The target is kynurenine formamidase from Armatimonas.

Target sequence: MSNLDIRDISYPLREGFPVWPGHEPVKLKIVKSHEAGDEVQVTDMAIGCHTGTHLDAPRHFVAGGGLVDKLDLNTLIGECTVVCYDGDGPLDKAWFEAQALPNPVTRLLLHCKIHDGKLDESRFFSNYVGITEDAAQYLVERGLKLIGTDYLSIGPFYGGNPETHRALLGPAVIIVEGLDLRGVAAGTYTLVCLPLSLPTDGAPCRAVLLPAGAL

Starting binder sequence: GLRKVKFTEEEKKVLSKLLDELTDEEYEAFTKFAKENPGADNESLVFYFLTKELNISEEDLRKIVKKYEK

Predicted starting complex, target first:
């Protein structure tokens, strides 16, 4: 197949994009423009490393942990499994045990229906679905190397957020947050998820899905 | 720093609903409060914002929670 069916699973960044409470907003400042008579258009950007569609490196929760620019690119590209959830409660170990996950489940993306379109809104939605610490531990035992979610955090807002992050980042599982999975059905795909090459604890990324077996 | 507060799963849903129902001005105040308390866990952040910054007594918050549980 010479033509790839590529699905962009990233949110376009904008001023007003929801951020974690207390984080700095996205800023896009046009400093030269054609409209103002300049011969060039130049925009300056200010964005937090954990804003929009982004990934977390181990340093985010692990002192001395790896940074984004040193992540293994073989982890960021490859076969992934998408699972879908229609509920509103945290996803626990029992829920994942009931899914027909591959073994190992190397790359897993969570499509939570309650998140669809929430990052098109202006305010942070605190009732997003996260996974529990025991779910994270279970998935790590199943060979997890990357997990993605379609809201701003993998851990629930109310209770257990740091524990979930540590359970994943401690064994160096990469977390992707802020994915746009609208219209993505459960199944197997090829993920390409590449961050800016920054020596930081997280970075914005562009994420896409290709058909299973495409690479 | 803020004292840790524990809630049941049902109480957490009520807190989330109260946070989502804030006016735009109250939400701006919440984001400022969060920025000023970077070490606080999220449950404590919301609880203390509602009780200290919006002056909802702990007794009144309990009444609101019980109302939503029905």
């Amino acid at each position: 197949m010479s033509n790839l069916d590529i699905r962009d699973i990233s949110y376009p960044l904008r001023e007003g994009f929801p951020v974690w409470p207390g984080h700095e907003p996205v800023k896009l400042k046009i400093v030269k423009s054609h409209e103002a008579g300049d011969e060039v258009q130049v925009t300056d950007m200010a964005i937090g490393c954990h804003t929009g569609t982004h990934l977390d490196a181990p340093r985010h929760f692990v002192a001395g942990g790896g940074l984004v620019d040193k992540l293994d690119l073989n982890t960021l590209i490859g076969e992934c499994t998408v699972v879908c959830y229609d509920g509103d409660g945290p996803l626990d170990k029992a829920w994942f045990e009931a899914q027909a996950l591959p073994n190992p489940v190397t790359r897993l993306l969570l499509h939570c229906k309650i998140h669809d379109g929430k990052l098109d809104e202006s305010r942070f939605f605190s009732n997003y679905v996260g996974i529990t610490e025991d779910a994270a531990q279970y998935l790590v035992e199943r060979g997890l190397k990357l997990i993605g979610t379609d809201y701003l955090s993998i851990g629930p807002f109310y209770g257990g957020n740091p524990e979930t992050h540590r359970a994943l980042l401690g064994p160096a599982v990469i977390i992707v947050e802020g994915l746009d999975l609208r219209g993505v059905a459960a199944g197997t795909y090829t993920l390409v998820c590449l961050p800016l090459s920054l020596p930081t604890d997280g970075a914005p990324c562009r994420a896409v899905l290709l058909p299973a077996g495409a690479l | 720093g803020l004292r840790k507060v524990k809630f049941t799963e049902e109480e957490k849903k009520v807190l989330s609903k109260l946070l989502d129902e804030l006016t735009d001005e109250e939400y701006e105040a919440f984001t400022k409060f969060a920025k000023e308390n970077p070490g606080a866990d999220n449950e404590s952040l919301v609880f203390y914002f509602l009780t200290k910054e919006l002056n909802i007594s702990e007794e009144d918050l309990r009444k609101i929670v019980k109302k939503y549980e029905k």

All structures and all effects of sequence changes described here come from computational prediction, not from measurement.

## Variant 1: S16W and N42F

In the starting binder, S16 on helix 1 hydrogen-bonds to target S126 and the backbone of N127, while N42 on helix 3 rests against target F157 and bonds to its backbone. With S16W and N42F, the binder is predicted to bind far worse. No reliable bound arrangement emerges, possibly because bulky rings displace small hydrogen-bonding groups. The starting sequence remains the working design.

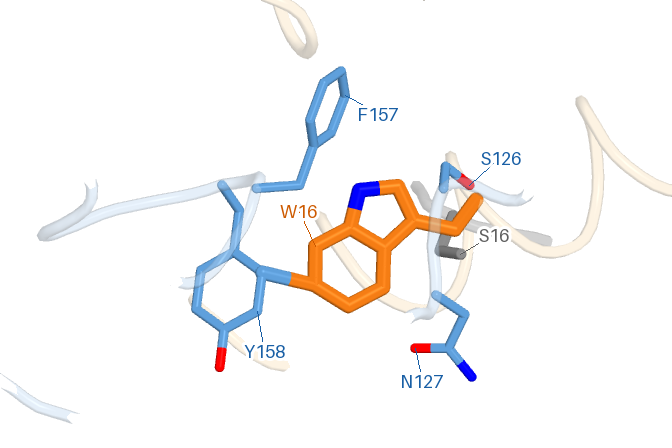
Binder S16W, with the old side chain in gray, the new one in orange, and target S126, N127, F157 and Y158 in blue. Throughout, dashed lines are the polar contacts of just the one model drawn; only those that persist from model to model count as bonds in the text.

## Variant 2: K12R and Y27E

K12R replaces a helix 1 lysine that lies against target Y158 and bonds to its backbone. Y27E replaces a helix 2 tyrosine that contacts target R123 and bonds to the F124 backbone. Predicted binding is far worse, and the binder cannot be placed with confidence. Losing the aromatic ring may matter more than exchanging one basic residue for another.

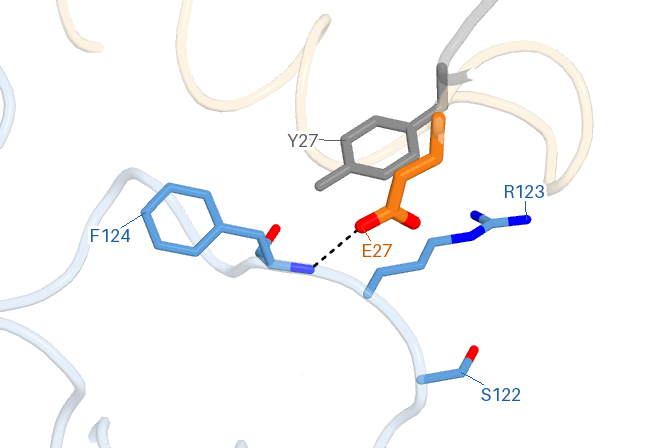
Binder Y27E with target S122, R123 and F124.

## Variant 3: K12G and A34E

K12G removes the side chain beside target Y158, and A34E puts a charge on helix 2 where alanine meets target P21. This variant is predicted to bind worse. Binder G12 only grazes target Y158, and binder E34 makes marginal contact with target P21 and G22. Both substitutions plausibly give up nonpolar contact with a ring.

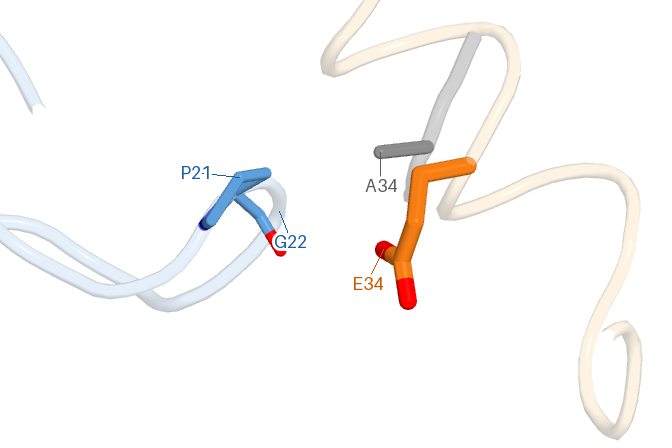
Binder A34E with target P21 and G22.

## Variant 4: F30T and K35H

On helix 2, binder F30 leans on target P21, and binder K35 contacts target G22 and forms a salt bridge with E24. Introducing F30T and K35H worsens predicted binding. Binder H35 stays against target G22 and bonds to its backbone, but T30 has no persistent partner, and binder A34 also loses target P21. Uncovering the proline is a likely cost.

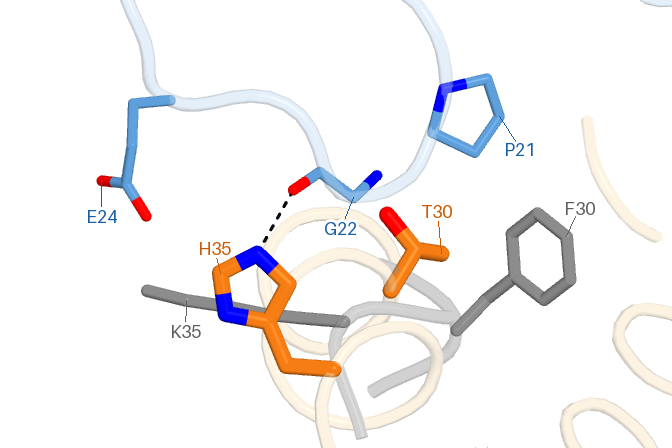
Binder K35H and F30T with target P21, G22 and E24.

## Variant 5: S16G and I64Q

S16G removes the serine that bonds to target S126 and N127, while I64Q alters a helix 4 residue with no lasting target contact. The variant is predicted to bind better and becomes the working design, with both substitutions retained. The backbone of binder G16 now hydrogen-bonds to target Y158, and Q64 remains unengaged. Glycine may make room for the tyrosine against helix 1, although its effect is not separated from that of I64Q.

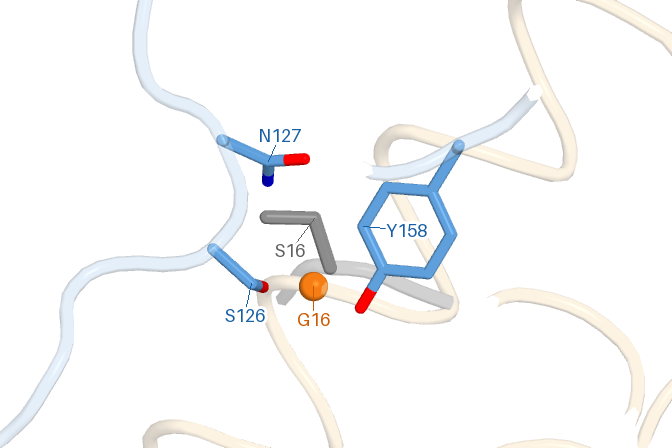
Binder S16G with target S126, N127 and Y158.

## Variant 6: K35I and N42F

K35I replaces the lysine beside target G22 and E24, and N42F replaces the asparagine bonded to the backbone of target F157. The pair is predicted to bind far worse than the working design. The binder shifts: F42 touches target F157 without the hydrogen bond, I35 only skims target G22 through P25, and binder K12 and G16 lose their bonds to target Y158. The lost polar interactions may have helped set the binder's orientation.

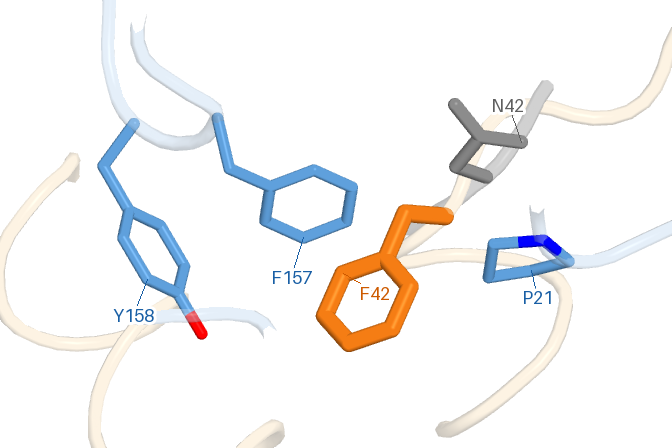
Binder N42F with target P21, F157 and Y158, the previous binder superimposed on the new pose.

## Variant 7: L19Y and D20Y

On helix 1, binder L19 lightly touches target R123, S126 and Y158, and the backbone of binder D20 bonds to target R123. With L19Y and D20Y, binding is predicted to be worse. Binder Y20 keeps that bond, and Y19 settles against target F124 and S126, bonding to the F124 backbone. However, binder G16 loses its bond to target Y158, perhaps because the added bulk disturbs how helix 1 sits.

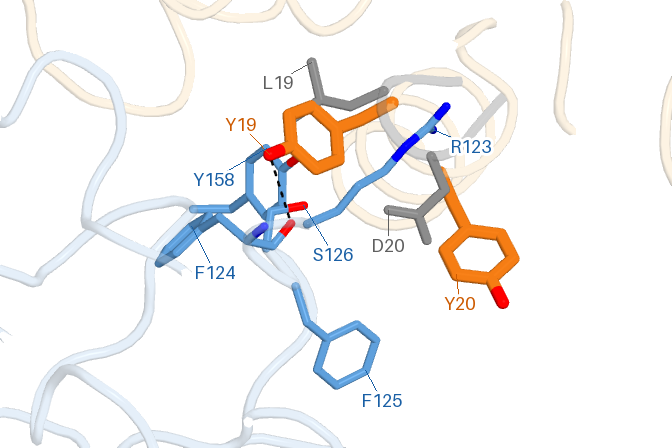
Binder L19Y and D20Y with target R123, F124, F125, S126 and Y158.

## Variant 8: Y27W and A34L

Y27W and A34L enlarge helix 2 residues that contact target R123 and P21, respectively. Predicted binding is essentially unchanged, and neither is kept. Binder W27 spans target P21, R123 and F124, while L34 stays on the proline. Both sites appear to accept larger hydrophobic groups, with no net benefit from the pair.

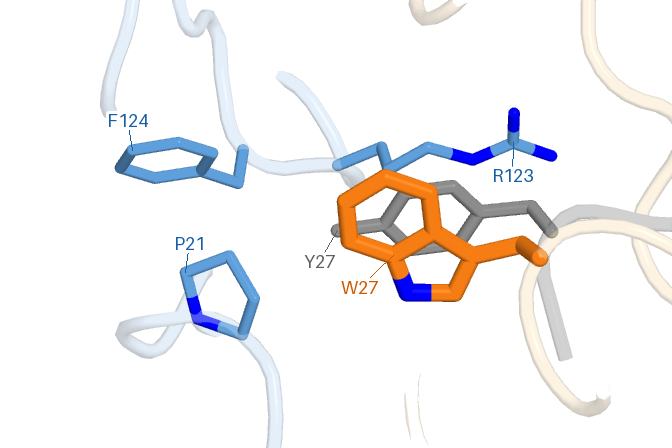
Binder Y27W with target P21, R123 and F124.

## Variant 9: E9T and L19Q

E9T changes a helix 1 residue without a stable target partner, and L19Q replaces the leucine loosely bordering target R123, S126 and Y158. The result is predicted to bind worse. Binder T9 remains free and Q19 hydrogen-bonds to target S126, but binder K12 and D20 lose their bonds to target Y158 and R123, respectively. The new bond may not repay those losses and the cost of taking an amide out of water.

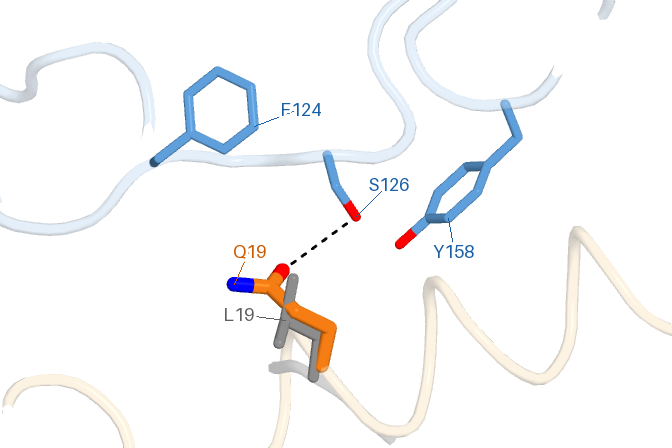
Binder L19Q with target F124, S126 and Y158.

## Variant 10: K12T and N42F

K12T and N42F replace residues that lie against target Y158 and F157, respectively, and bond to their backbones. The prediction is for worse binding. Binder T12 still touches target Y158, and F42 reaches target W20, F157 and N161, but neither hydrogen bond survives. Every variant containing N42F has fared worse, which suggests that wider contact cannot replace the asparagine's bond, though N42F is never tested alone.

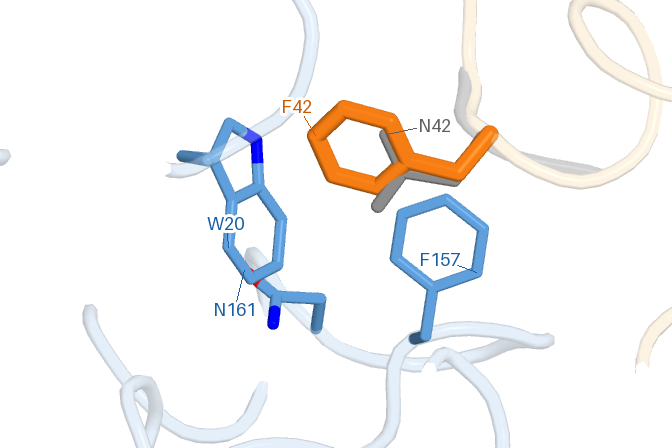
Binder N42F with target W20, F157 and N161.

## Variant 11: L19W and E43L

L19W enlarges the leucine near target R123, S126 and Y158. E43L replaces a helix 3 glutamate that contacts target Y158 and bonds to the G159 backbone. Together they make predicted binding far worse. Binder W19 meets target P21, F124 and S126, and L43 retains target Y158 but not the G159 bond. Binder G16 and A34 also lose their interactions with target Y158 and P21, so crowding by tryptophan may compound the loss of the glutamate.

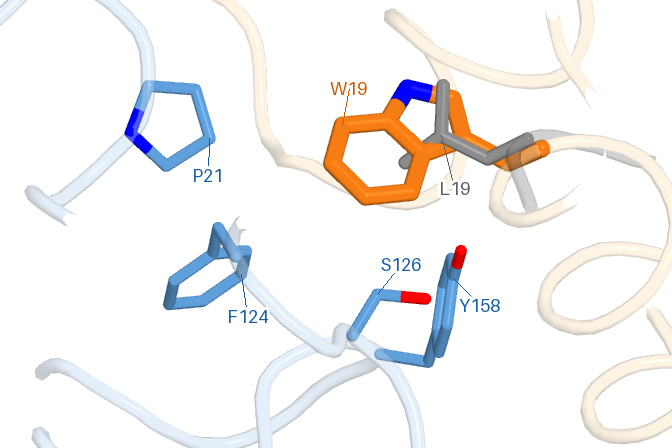
Binder L19W with target P21, F124, S126 and Y158.

## Variant 12: E9L and K35E

E9L makes an unengaged helix 1 position hydrophobic, and K35E reverses the charge of the lysine that touches target G22 and pairs with E24. The variant is predicted to bind about as well as the working design, which stays in place. Binder L9 reaches target P90, and E35 keeps the contact with target G22 without the salt bridge. Either that bridge contributes little or the leucine offsets its loss.

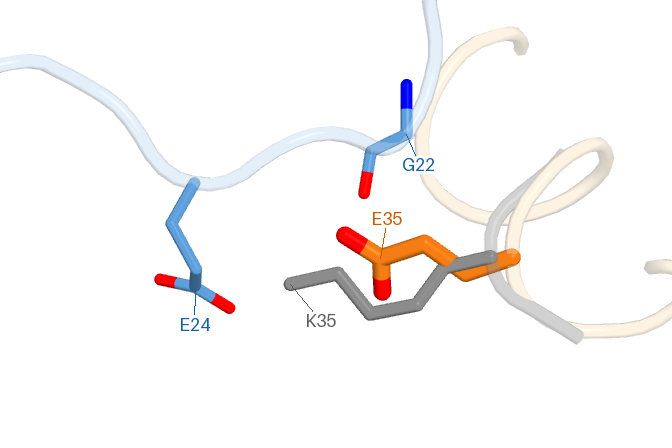
Binder K35E with target G22 and E24.

## Variant 13: E43R and V46G

Binder E43 and V46 both contact target Y158 from helix 3, and E43 also bonds to the target G159 backbone. The combination of E43R and V46G is predicted to bind far worse. Binder R43 remains beside the tyrosine but lacks the hydrogen bond, and G46 has no consistent contact. Arginine cannot stand in as a hydrogen-bond acceptor, and glycine may both leave a gap and loosen the helix.

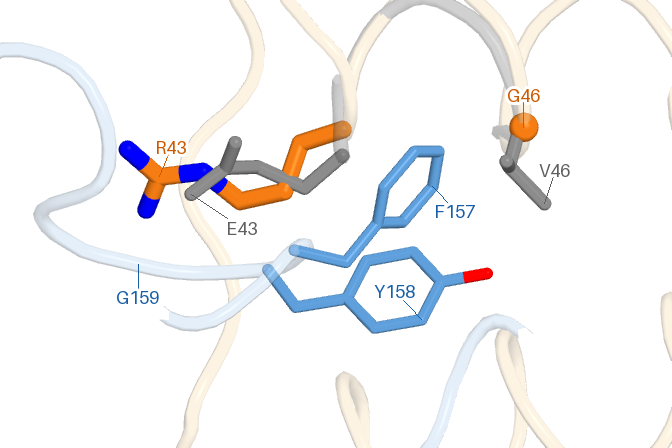
Binder E43R and V46G with target F157, Y158 and G159.

## Variant 14: K13R and Y27E

K13R alters a helix 1 lysine in faint contact with target D88 and N127, and Y27E removes the ring lying against target R123. Binding is predicted to be far worse. Binder R13 merely brushes target N127, as E27 does target R123 and F124. Binder D20 gains contacts with target F125 and S126, but helix 1 loses interactions with target Y158. As in variant 2, an acid seems a poor replacement for the ring, even beside an arginine.

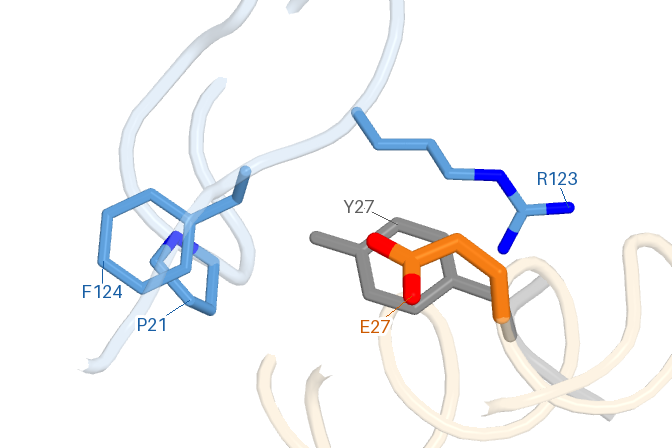
Binder Y27E with target P21, R123 and F124.

## Variant 15: L22Q and V46Y

L22Q changes a binder loop residue whose backbone bonds to target R123, and V46Y enlarges the valine against target Y158. This pair is predicted to bind far worse. Binder Q22 preserves the backbone bond, while Y46 hardly engages the target tyrosine. The ring may not fit, or the leucine may support the binder's own fold, but the contacts alone do not explain so large a decline.

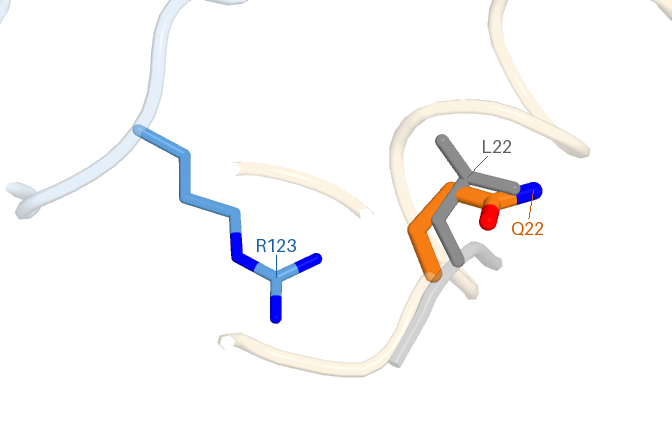
Binder L22Q with target R123.

## Variant 16: L15V and D24A

L15V shortens a helix 1 residue touching target Y158, and D24A removes a helix 2 salt bridge to target R123. Predicted binding stays about level, and neither substitution is adopted. Binder V15 still meets target Y158, now joined by binder F7, while A24 scarcely reaches target R123. The bridge may be dispensable, or new interactions, including a backbone bond from binder K12 to target N127, may compensate.

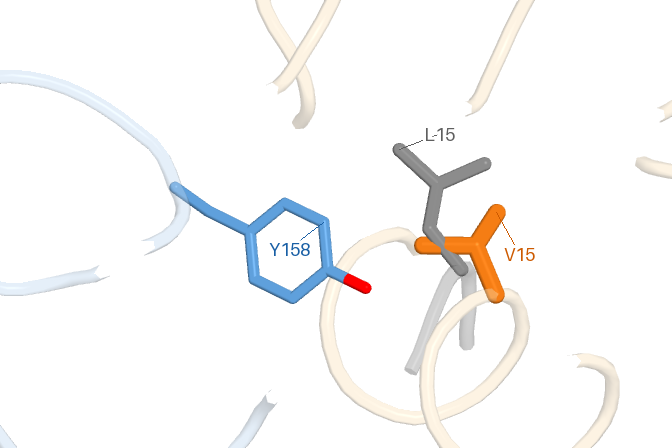
Binder L15V with target Y158.

## Variant 17: K17D and V46T

K17D replaces a helix 1 lysine that only grazes target N127, and V46T introduces a hydroxyl where valine contacts target Y158. Predicted binding is better, and both substitutions enter the working design. Binder D17 hydrogen-bonds to target N127, and T46, similar in shape to valine, stays against target Y158. Binder D20 now contacts target F125 and bonds to the side chain and backbone of S126. These gains appear to outweigh the lost bonds from binder K12 and G16 to target Y158 and from binder D20 to target R123, though neither substitution can be credited alone.

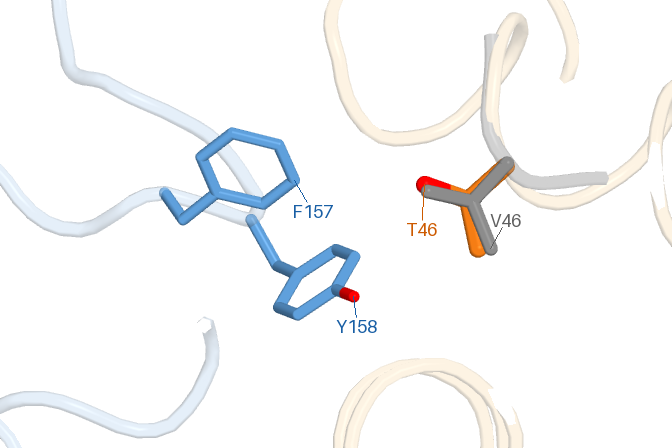
Binder V46T with target F157 and Y158.

## Variant 18: K12M and L19H

K12M replaces the lysine resting on target Y158, and L19H replaces the leucine loosely adjoining target R123, S126, F157 and Y158. There is no appreciable change in predicted binding, so the working design stands. Binder M12 contacts target Y158 and G159, and H19 hydrogen-bonds to target S126. Methionine probably mimics the long nonpolar stem of lysine, and histidine seems to be accommodated in this pairing.

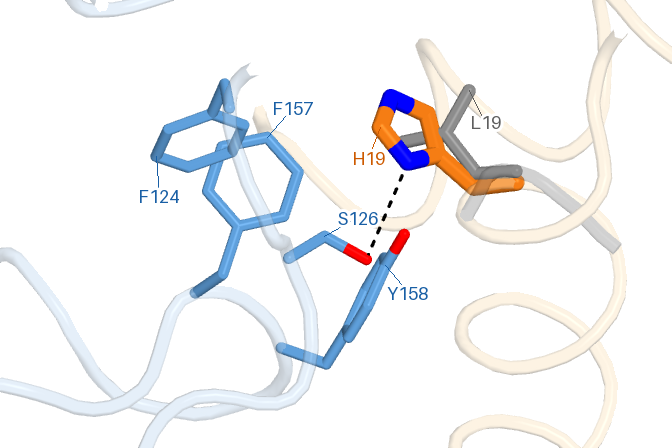
Binder L19H with target F124, S126, F157 and Y158.

## The final design and what the target favors

The best design is variant 17, which carries S16G, K17D, V46T and I64Q. It is predicted to bind far better than the starting binder, and its interface is modelled with confidence.

Final binder sequence: GLRKVKFTEEEKKVLGDLLDELTDEEYEAFTKFAKENPGADNESLTFYFLTKELNISEEDLRKQVKKYEK

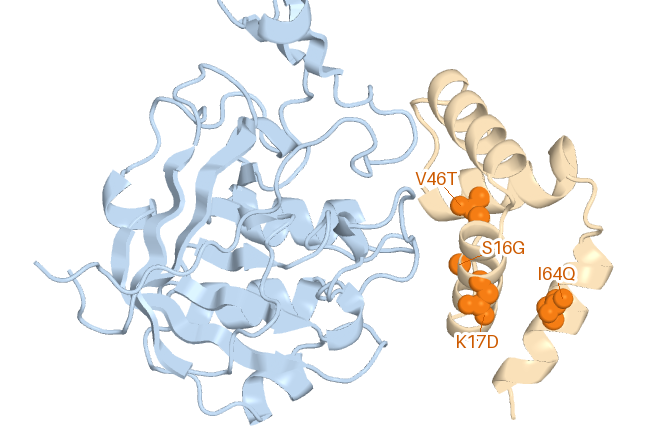
The final complex, with the target in pale blue, the binder in pale orange, and side chains that differ from the start as orange spheres.

The predictions favor a binder that surrounds target Y158 while holding the neighboring loops. Because substitutions come in pairs, preferences at single positions are inferences. Binder positions 12, 15, 43 and 46 enclose the tyrosine. They favor a long lysine or methionine at 12, an aliphatic residue at 15, and a compact threonine or valine at 46, with glycine nearby at 16. Binder N42 and E43 supply hydrogen bonds to the target backbone at F157 and G159.

Along target R123 to N127, the predictions favor hydrogen-bonding aspartates at binder positions 17 and 20, a backbone bond from 22, and an aromatic ring at 27. Target P21 is best covered by nonpolar residues, with phenylalanine at binder position 30 and alanine or leucine at 34. The salt bridges from binder D24 and K35 appear more negotiable.

The predictions disfavor variants with large aromatics at binder positions 16, 19, 42 or 46, glutamate at 27 or 34, glycine at 12 or 46, or leucine or arginine at 43. Additional contacts do not by themselves improve predicted binding, particularly when added bulk displaces existing hydrogen bonds.